# A nanobody against a Methylocaldum hydrogenase expression/formation protein

The starting design is a nanobody (VHH) modelled against a β-strand of its target, a hydrogenase expression/formation protein from Methylocaldum. All structures and binding effects described here are computed predictions; none was measured in a laboratory.

Target sequence: MSLSNIFDRLVRNPSVTAVDREGLAEFAARHPQCLVGFFTDPKAHPENTDLAVVLPELLRAFPSLRAAVLKPEAVVATARDYGVAVFPALVFLDEGQVSKIMARIQAWADYHSQIQQWLEPKA

Starting nanobody: DVQLVESGGGLVQPGGSLRLSCAASESILINHAMAWYRQGPGEQRELVAVIYILGSTKYADSVKGRFTISRDNAKNMVYLLMSNLRPEDTAVYYCNRRGGEPWGQGTQVTVSS

This is the structural model for those sequences.
């Protein structure tokens, strides 16, 4: 699967928005808790295909959650702004601030539990 | 699983200062925002301060200007410098990942004349 095919499939999901750097800032302003996906070429890093399969299933498990996915041409420059050094990565934003980075592919249970705990009300 | 151990609490007079420490058993600070919470007797646990991965901070209104959260990623340590302490700051203080579990035993801070 190519990087272009990954992005085409991801953006068909109604809970996913394709963004560049500026669009990500706007997205984060509209969604105080959101996920951001950073994907690179799956031929160089096969785990990119794995996260591309996992992300839609996470959004199904958490129906109110929204995700942005960086356009291929914006990934590397935007990753610097968000502290992402290793790909693929799933970044958790709280009011535009980087709250958590899950780099490379993780177990399903880890994604699910981290999101569940993150979305729980903070007393 | 990661363990977080709070220390540095104690008895202090109003207007005094304390520095709380939180030791992490693993290198988690590079991938997690960290926070201090507190819980007074019969009260709900409340967020006191947050330090995000890229270094920005957020404070509860009741502690702004008096408390400073910081961290040392190399030592896996999170700190809370508390100054100009008041009796209403009396609580058990907990360190955790933002939105994480489980909770440790915490460290007691008592501000009393």
């Amino acid at each position: 699967m190519s990087l272009s095919n990954i992005f085409d499939r991801l953006v068909r999901n109604p809970s996913v928005t394709a963004v560049d750097r500026e669009g990500l800032a706007e997205f984060a302003a509209r969604h105080p808790q959101c996920l951001v996906g950073f994907f690179t070429d799956p031929k160089a890093h096969p785990e990119n295909t794995d996260l591309a399969v996992v992300l839609p299933e996470l959004l199904r498990a958490f129906p109110s959650l929204r995700a942005a996915v960086l356009k291929p041409e914006a990934v590397v420059a935007t990753a610097r702004d968000y502290g992402v050094a290793v790909f693929p990565a799933l970044v958790f934003l709280d009011e535009g601030q980087v709250s958590k980075i899950m780099a490379r592919i993780q177990a399903w249970a880890d994604y699910h539990s981290q999101i569940q705990q993150w979305l729980e009300p903070k007393a | 699983d990661v363990q977080l151990v709070e220390s540095g609490g104690g008895l202090v007079q109003p207007g005094g200062s304390l520095r709380l420490s939180c030791a992490a058993s693993e290198s988690i600070l590079i991938n997690h925002a960290m926070a201090w919470y507190r819980q007074g007797p019969g009260e709900q646990r409340e967020l006191v301060a947050v330090i995000y991965i890229l270094g920005s901070t957020k404070y509860a209104d009741s502690v702004k200007g008096r408390f400073t959260i910081s961290r040392d990623n190399a030592k896996n340590m999170v700190y809370l410098l508390m100054s100009n302490l008041r009796p209403e700051d009396t609580a058990v203080y907990y360190c955790n990942r933002r939105g994480g579990e489980p909770w440790g035993q915490g460290t007691q801070v008592t501000v009393s004349s």

Numbering runs sequentially along each chain and follows no antibody scheme. The nanobody's N31 and A33 in CDR1 and I53 in CDR2 form backbone hydrogen bonds with target I101, S99 and V98, respectively, while its H32 hydrogen-bonds to target K100. Elsewhere in CDR2, Y52 rests against target Q97 and S99, L54 meets target Y82 and V98, S56 hydrogen-bonds to target Q97, and K58 forms a salt bridge with target E95.

Framework residue L47 makes a backbone hydrogen bond with target A123. In CDR3, R98 lies near target K122 and E101 near target E120, both pairings of like charges. This design is the first reference, and any variant predicted to bind better takes its place.

## 1. H32N

The H32N variant is predicted to bind better. Histidine both leans on target K100 and hydrogen-bonds to it, whereas the smaller asparagine keeps only the bond, which suggests that the polar contact matters more than the ring. The gain comes even though binder R97 now sits near that same positive lysine. H32N is carried forward.

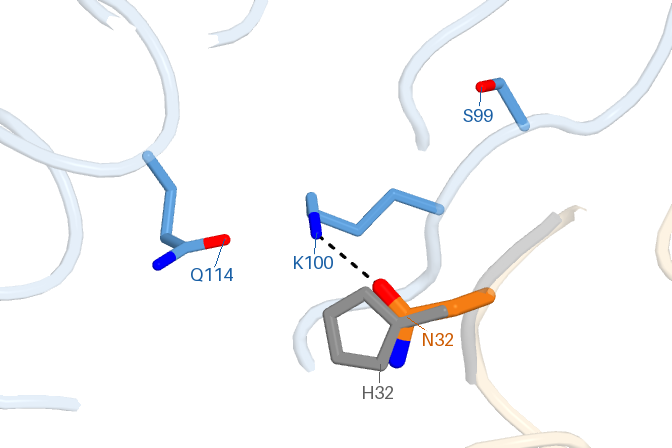
H32N beside target S99, K100 and Q114, with the old side chain in gray, the new one in orange and target residues in blue. These views use one predicted model apiece and draw its polar contacts as dashes; some don't hold up in repeat predictions, and the text doesn't count them.

## 2. L54Y + S56W + E101Q

With L54Y + S56W + E101Q, predicted binding is far worse. The nanobody can no longer be placed reliably, so its new contacts are unknown. Large aromatics may not fit where leucine meets target Y82 and V98 and serine bonds to target Q97. Any benefit from removing the negative charge near target E120 is hidden.

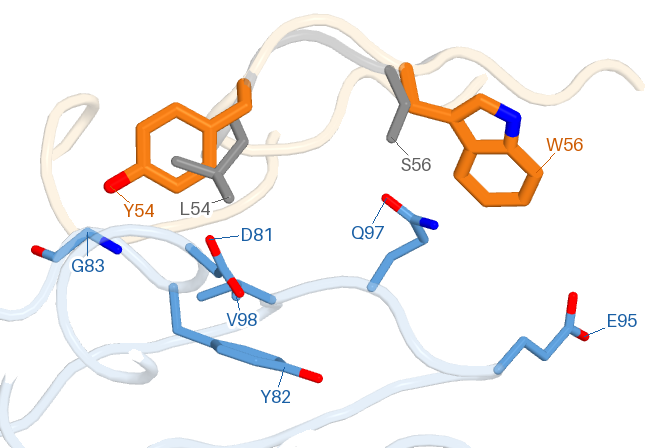
L54Y and S56W with target Y82, E95, Q97 and V98.

## 3. N31T + L54G + R97T

N31T + L54G + R97T is predicted to bind far worse than the reference. Binder T31 keeps the backbone bond to target I101, and T97 removes a positive charge near target K100. Glycine, however, gives up leucine's contacts with target Y82 and V98, and binder I53 loses touch with target S99. Lost hydrophobic contact is a plausible cause, though the other mutations may contribute.

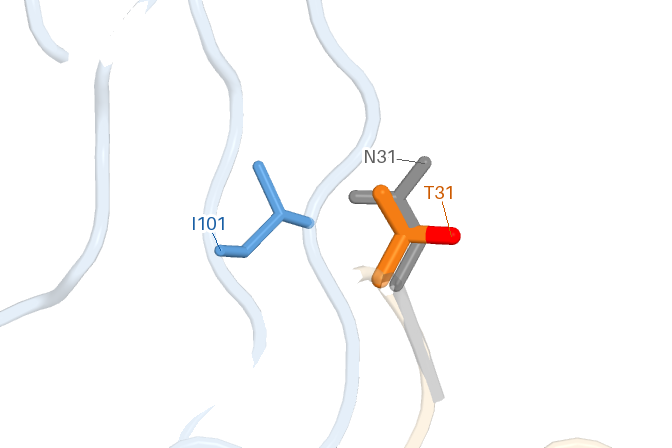
N31T next to target I101.

## 4. G100R

On its own, G100R makes predicted binding worse. Glycine only grazes target Q117, while arginine reaches target Q114 and hydrogen-bonds to it. It also brings a positive charge close to target K100. That repulsion, or the loss of glycine's flexibility, may outweigh both the new bond and the easing of like-charge pairings at binder R97 and E101.

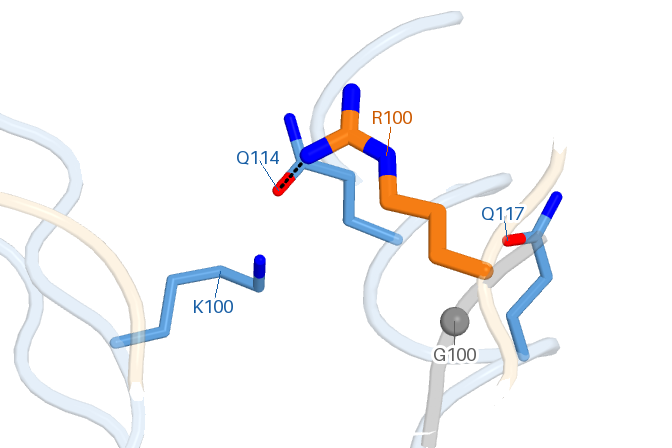
G100R among target K100, Q114 and Q117.

## 5. I53V + G99Q + E101G

The combination I53V + G99Q + E101G is predicted to bind better. Valine keeps the backbone bond to target V98, though it no longer reaches target K100 or I101. Where glycine made little contact, binder Q99 lies against target K100 and W118 and forms a backbone bond with the latter. E101G removes a negative charge near target E120.

Added CDR3 contact and reduced repulsion could both help, but their shares cannot be separated. All three mutations join the reference.

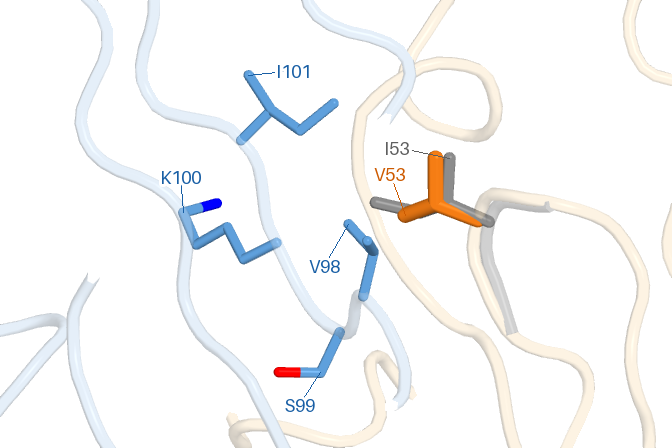
I53V along target V98, S99, K100 and I101.

## 6. N31V + Y52F + L54N

For N31V + Y52F + L54N, the prediction is far worse binding. Binder V31 preserves the contacts with target I101, but F52 loses target V98 while retaining target Q97. Polar N54 abandons target Y82 and V98 altogether. Uncovering this hydrophobic patch may cost more than is recovered by new contacts from binder Y37 and G101.

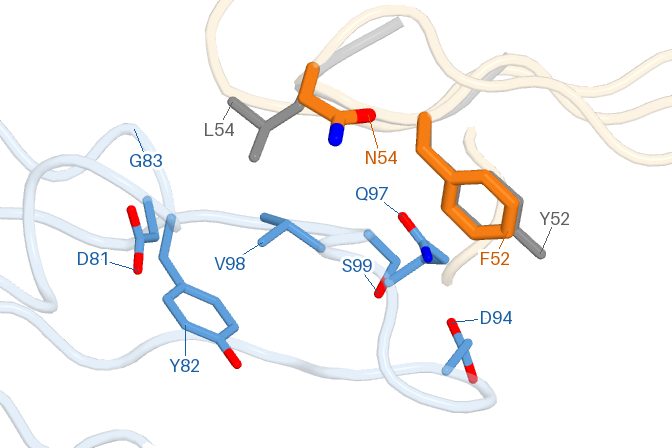
Y52F and L54N with target Y82, D94, Q97 and V98.

## 7. Y52S + R98Y + Q99E

A variant carrying Y52S + R98Y + Q99E is predicted to bind worse. The CDR3 chemistry looks helpful: Y98 rests against target K122 without arginine's repulsion, and E99 gains a salt bridge to target K100, albeit losing the backbone bond to target W118. Yet serine scarcely reaches target Q97 and V98, binder L54 loses target V98, and binder S56 loses its hydrogen bond. A loosened CDR2 may explain the net result.

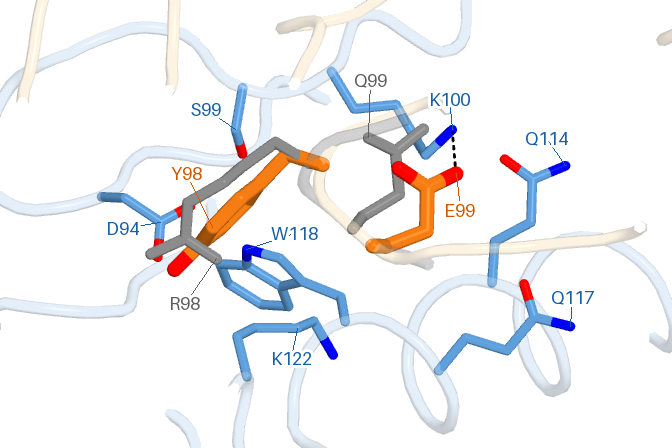
Q99E and R98Y with target K100, Q117, W118 and K122.

## 8. Y52R + V53P + L54I

Y52R + V53P + L54I leaves predicted binding far worse. No dependable bound arrangement emerges. In the reference, all three positions touch target V98, and binder V53 bonds to its backbone. Proline lacks an amide hydrogen and restricts backbone shape, so it could disrupt this pairing, although its effect is not isolated.

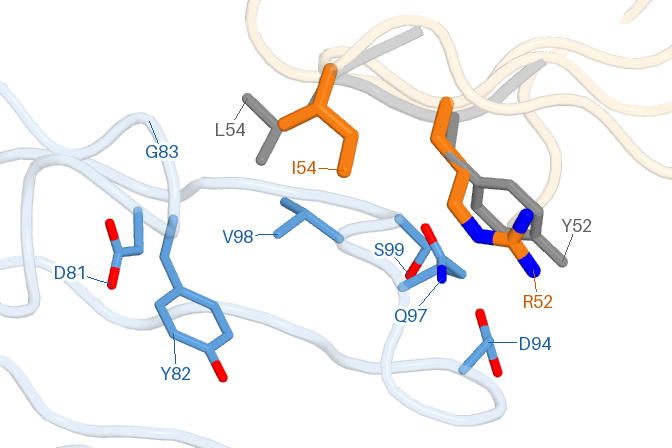
Y52R and L54I laid onto the reference pose, near target Y82, D94, Q97 and V98.

## 9. N31L + Y52L + L54F

With N31L + Y52L + L54F, the nanobody is predicted to bind far worse. Its placement is too uncertain to assign contacts. The replaced residues meet target I101, Q97, V98 and Y82, a largely hydrophobic set. All the replacements are hydrophobic too, so shape or polar groups probably matter as well.

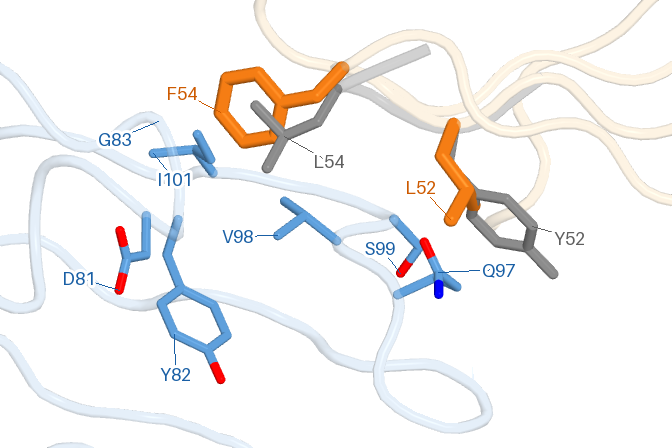
L54F and Y52L superimposed on the reference pose, with target Y82, Q97, V98 and S99.

## 10. Y52N + V53I + R98S

Predicted binding is far worse for Y52N + V53I + R98S, and the model finds no trustworthy position for the nanobody. Isoleucine at binder position 53 is accommodated in the starting design, making it a less likely culprit. Losing the tyrosine ring against target Q97 and V98 is a stronger candidate, but R98S cannot be excluded.

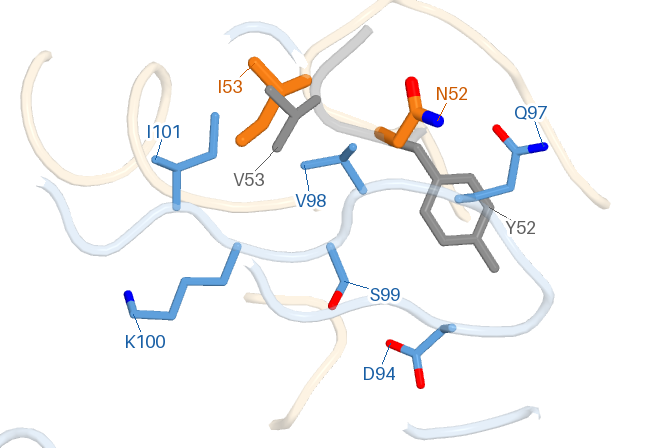
V53I and Y52N laid onto the reference pose, beside target Q97, V98, S99 and K100.

## 11. L54Y + G100H + G101Q

The L54Y + G100H + G101Q variant is predicted to bind far worse. There is no reliable complex to inspect. Tyrosine may be too bulky for leucine's place against target Y82 and V98, and replacing both glycines near target Q117 could also restrict CDR3.

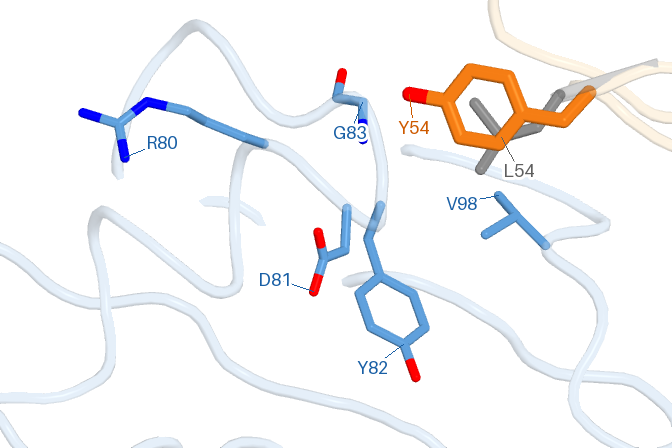
L54Y with target D81, Y82, G83 and V98.

## 12. N31M

N31M alone is predicted to bind far worse. Like asparagine, methionine touches target I101 and keeps the backbone bond to it, so the contacts do not explain the loss. The result does warn against blaming CDR2 alone in earlier variants that also replace binder N31.

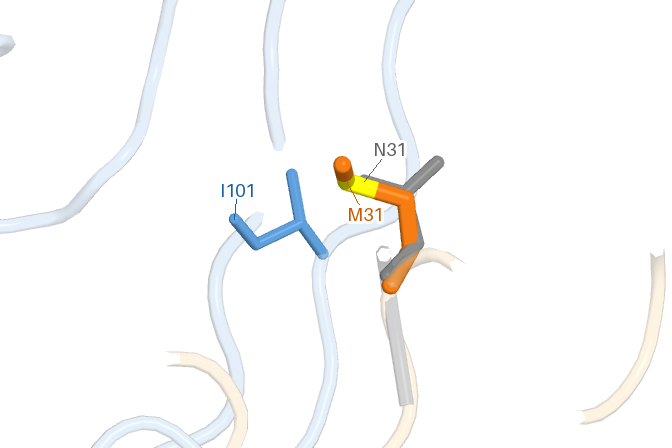
N31M beside target I101.

## 13. A33E

Introducing A33E worsens predicted binding. Glutamate retains alanine's contacts with target S99 and adds a hydrogen bond to it, while binder Y52 gains contact with target D94. However, the new carboxylate also lies near that negatively charged aspartate. Repulsion, or the cost of shielding a charge from water, may exceed the value of the added bonds.

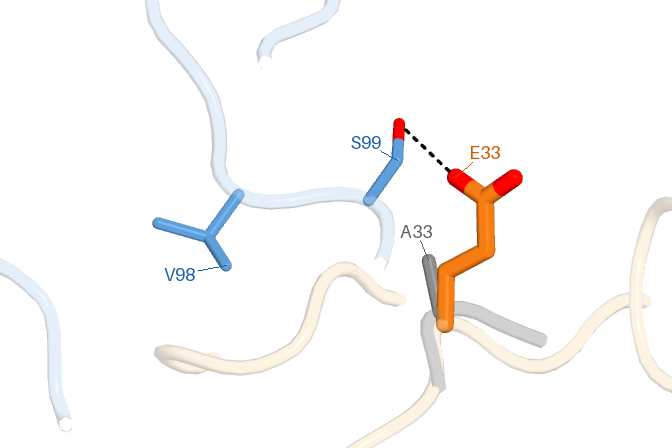
A33E next to target V98 and S99.

## 14. S56N + R98K + G100A

Together, S56N + R98K + G100A give a variant predicted to bind better. Where arginine sat near positive target K122, lysine forms a salt bridge with target D94: the charge is the same, but its partner changes. Binder A100 replaces glycine's faint contacts with a backbone bond to target Q117 and a contact with target E120.

Binder N56 rests against target Q97 without serine's hydrogen bond, and binder Y52 now touches target D94. The CDR3 changes offer the likeliest explanation, though none is tested alone. All three mutations are carried forward.

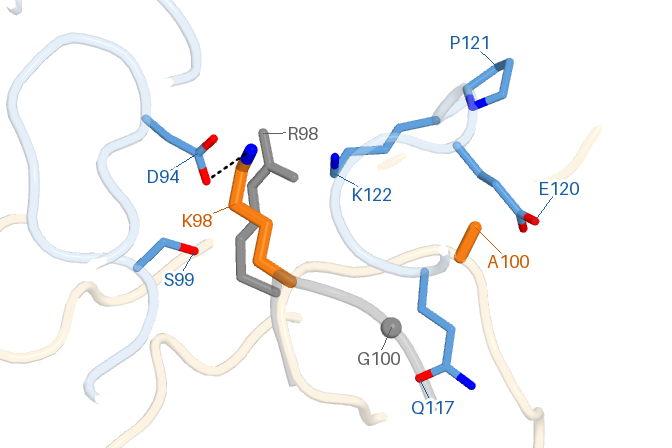
R98K and G100A with target D94, Q117, E120 and K122.

## 15. Y52A

Against the new reference, Y52A is predicted to bind worse. Tyrosine lies across target D94 and Q97, whereas alanine only brushes target Q97 and V98. A new contact between binder Y37 and target K122 does not make up the difference. This single mutation is the clearest evidence that the tyrosine contributes, probably through the surface it covers.

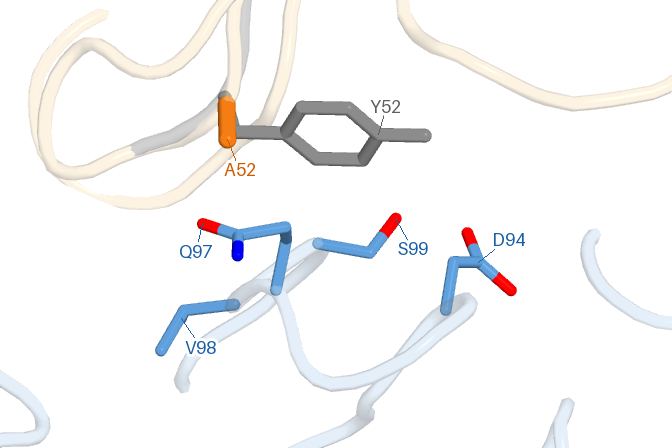
Y52A with target D94, Q97, V98 and S99.

## 16. N31V + N56L + G101S

The prediction for N31V + N56L + G101S is worse binding. Binder V31 keeps the backbone bond to target I101 and adds packing there, L56 still meets target Q97, and S101 stays at the fringe of target Q117. These small contact changes leave the loss unexplained, although it fits the other results for replacing binder N31.

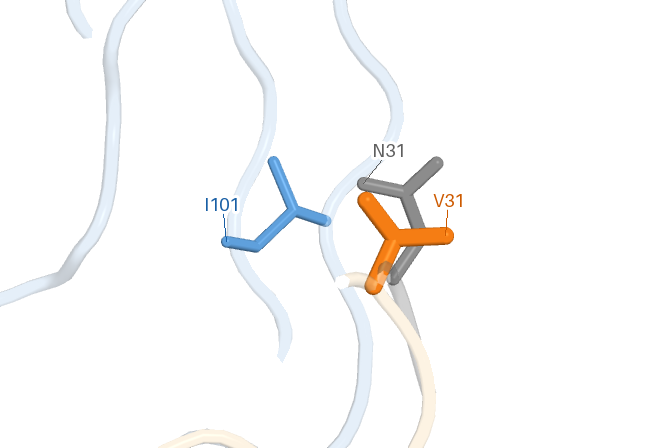
N31V alongside target I101.

## 17. A33G + Y52H + G101L

A33G + Y52H + G101L is predicted to bind far worse, with no credible placement on the target. Glycine removes the methyl group by target S99, histidine offers a smaller ring to target D94 and Q97, and leucine adds bulk near target Q117. Any of these could contribute.

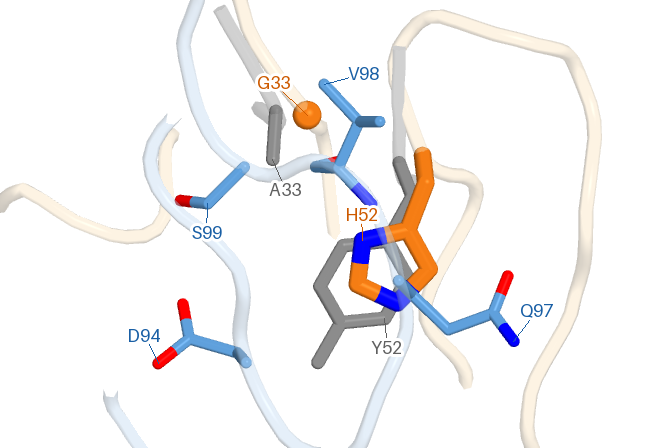
Y52H and A33G with target D94, Q97, V98 and S99.

## The final design and what this target favors

The best design is variant 14, which carries H32N + I53V + S56N + R98K + G99Q + G100A + E101G. It is predicted to bind far better than the starting nanobody, and its interface is modelled with confidence.

Final nanobody: DVQLVESGGGLVQPGGSLRLSCAASESILINNAMAWYRQGPGEQRELVAVIYVLGNTKYADSVKGRFTISRDNAKNMVYLLMSNLRPEDTAVYYCNRKQAGPWGQGTQVTVSS

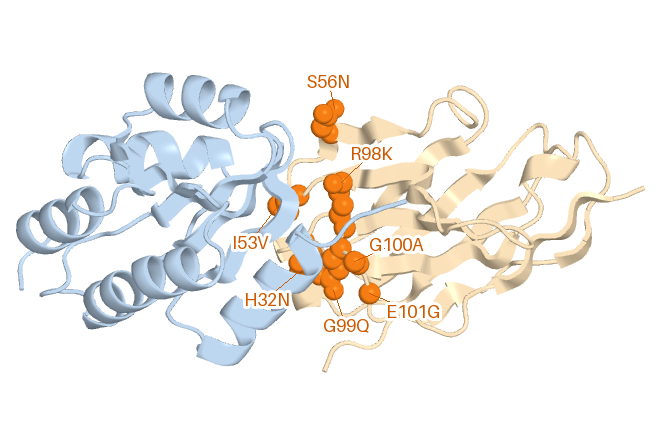
The whole final complex, with the target in pale blue, the binder in pale orange and side chains that differ from the start as orange spheres.

The predictions favor a binder that pairs with the target's strand through the backbones of binder positions 31, 33 and 53. In CDR1, they favor asparagine at 31, for reasons the contacts do not reveal, asparagine at 32 to bond with target K100, and small, uncharged alanine at 33.

In CDR2, they favor Y52 against target D94 and Q97, a branched aliphatic residue at 53, and L54 against target Y82 and V98. Every variant replacing that leucine is predicted to bind far worse, though each also carries other mutations. Binder N56 touches target Q97, and binder K58, never varied, keeps its salt bridge to target E95.

In CDR3, the favored combination is K98 paired with target D94, Q99 and a small A100 bonding to target Q117, and glycine in place of the acidic residue at 101. The predictions argue against glutamate at binder position 33 near target D94, arginine at binder position 100 near target K100, and replacing the binder's N31, Y52 or L54.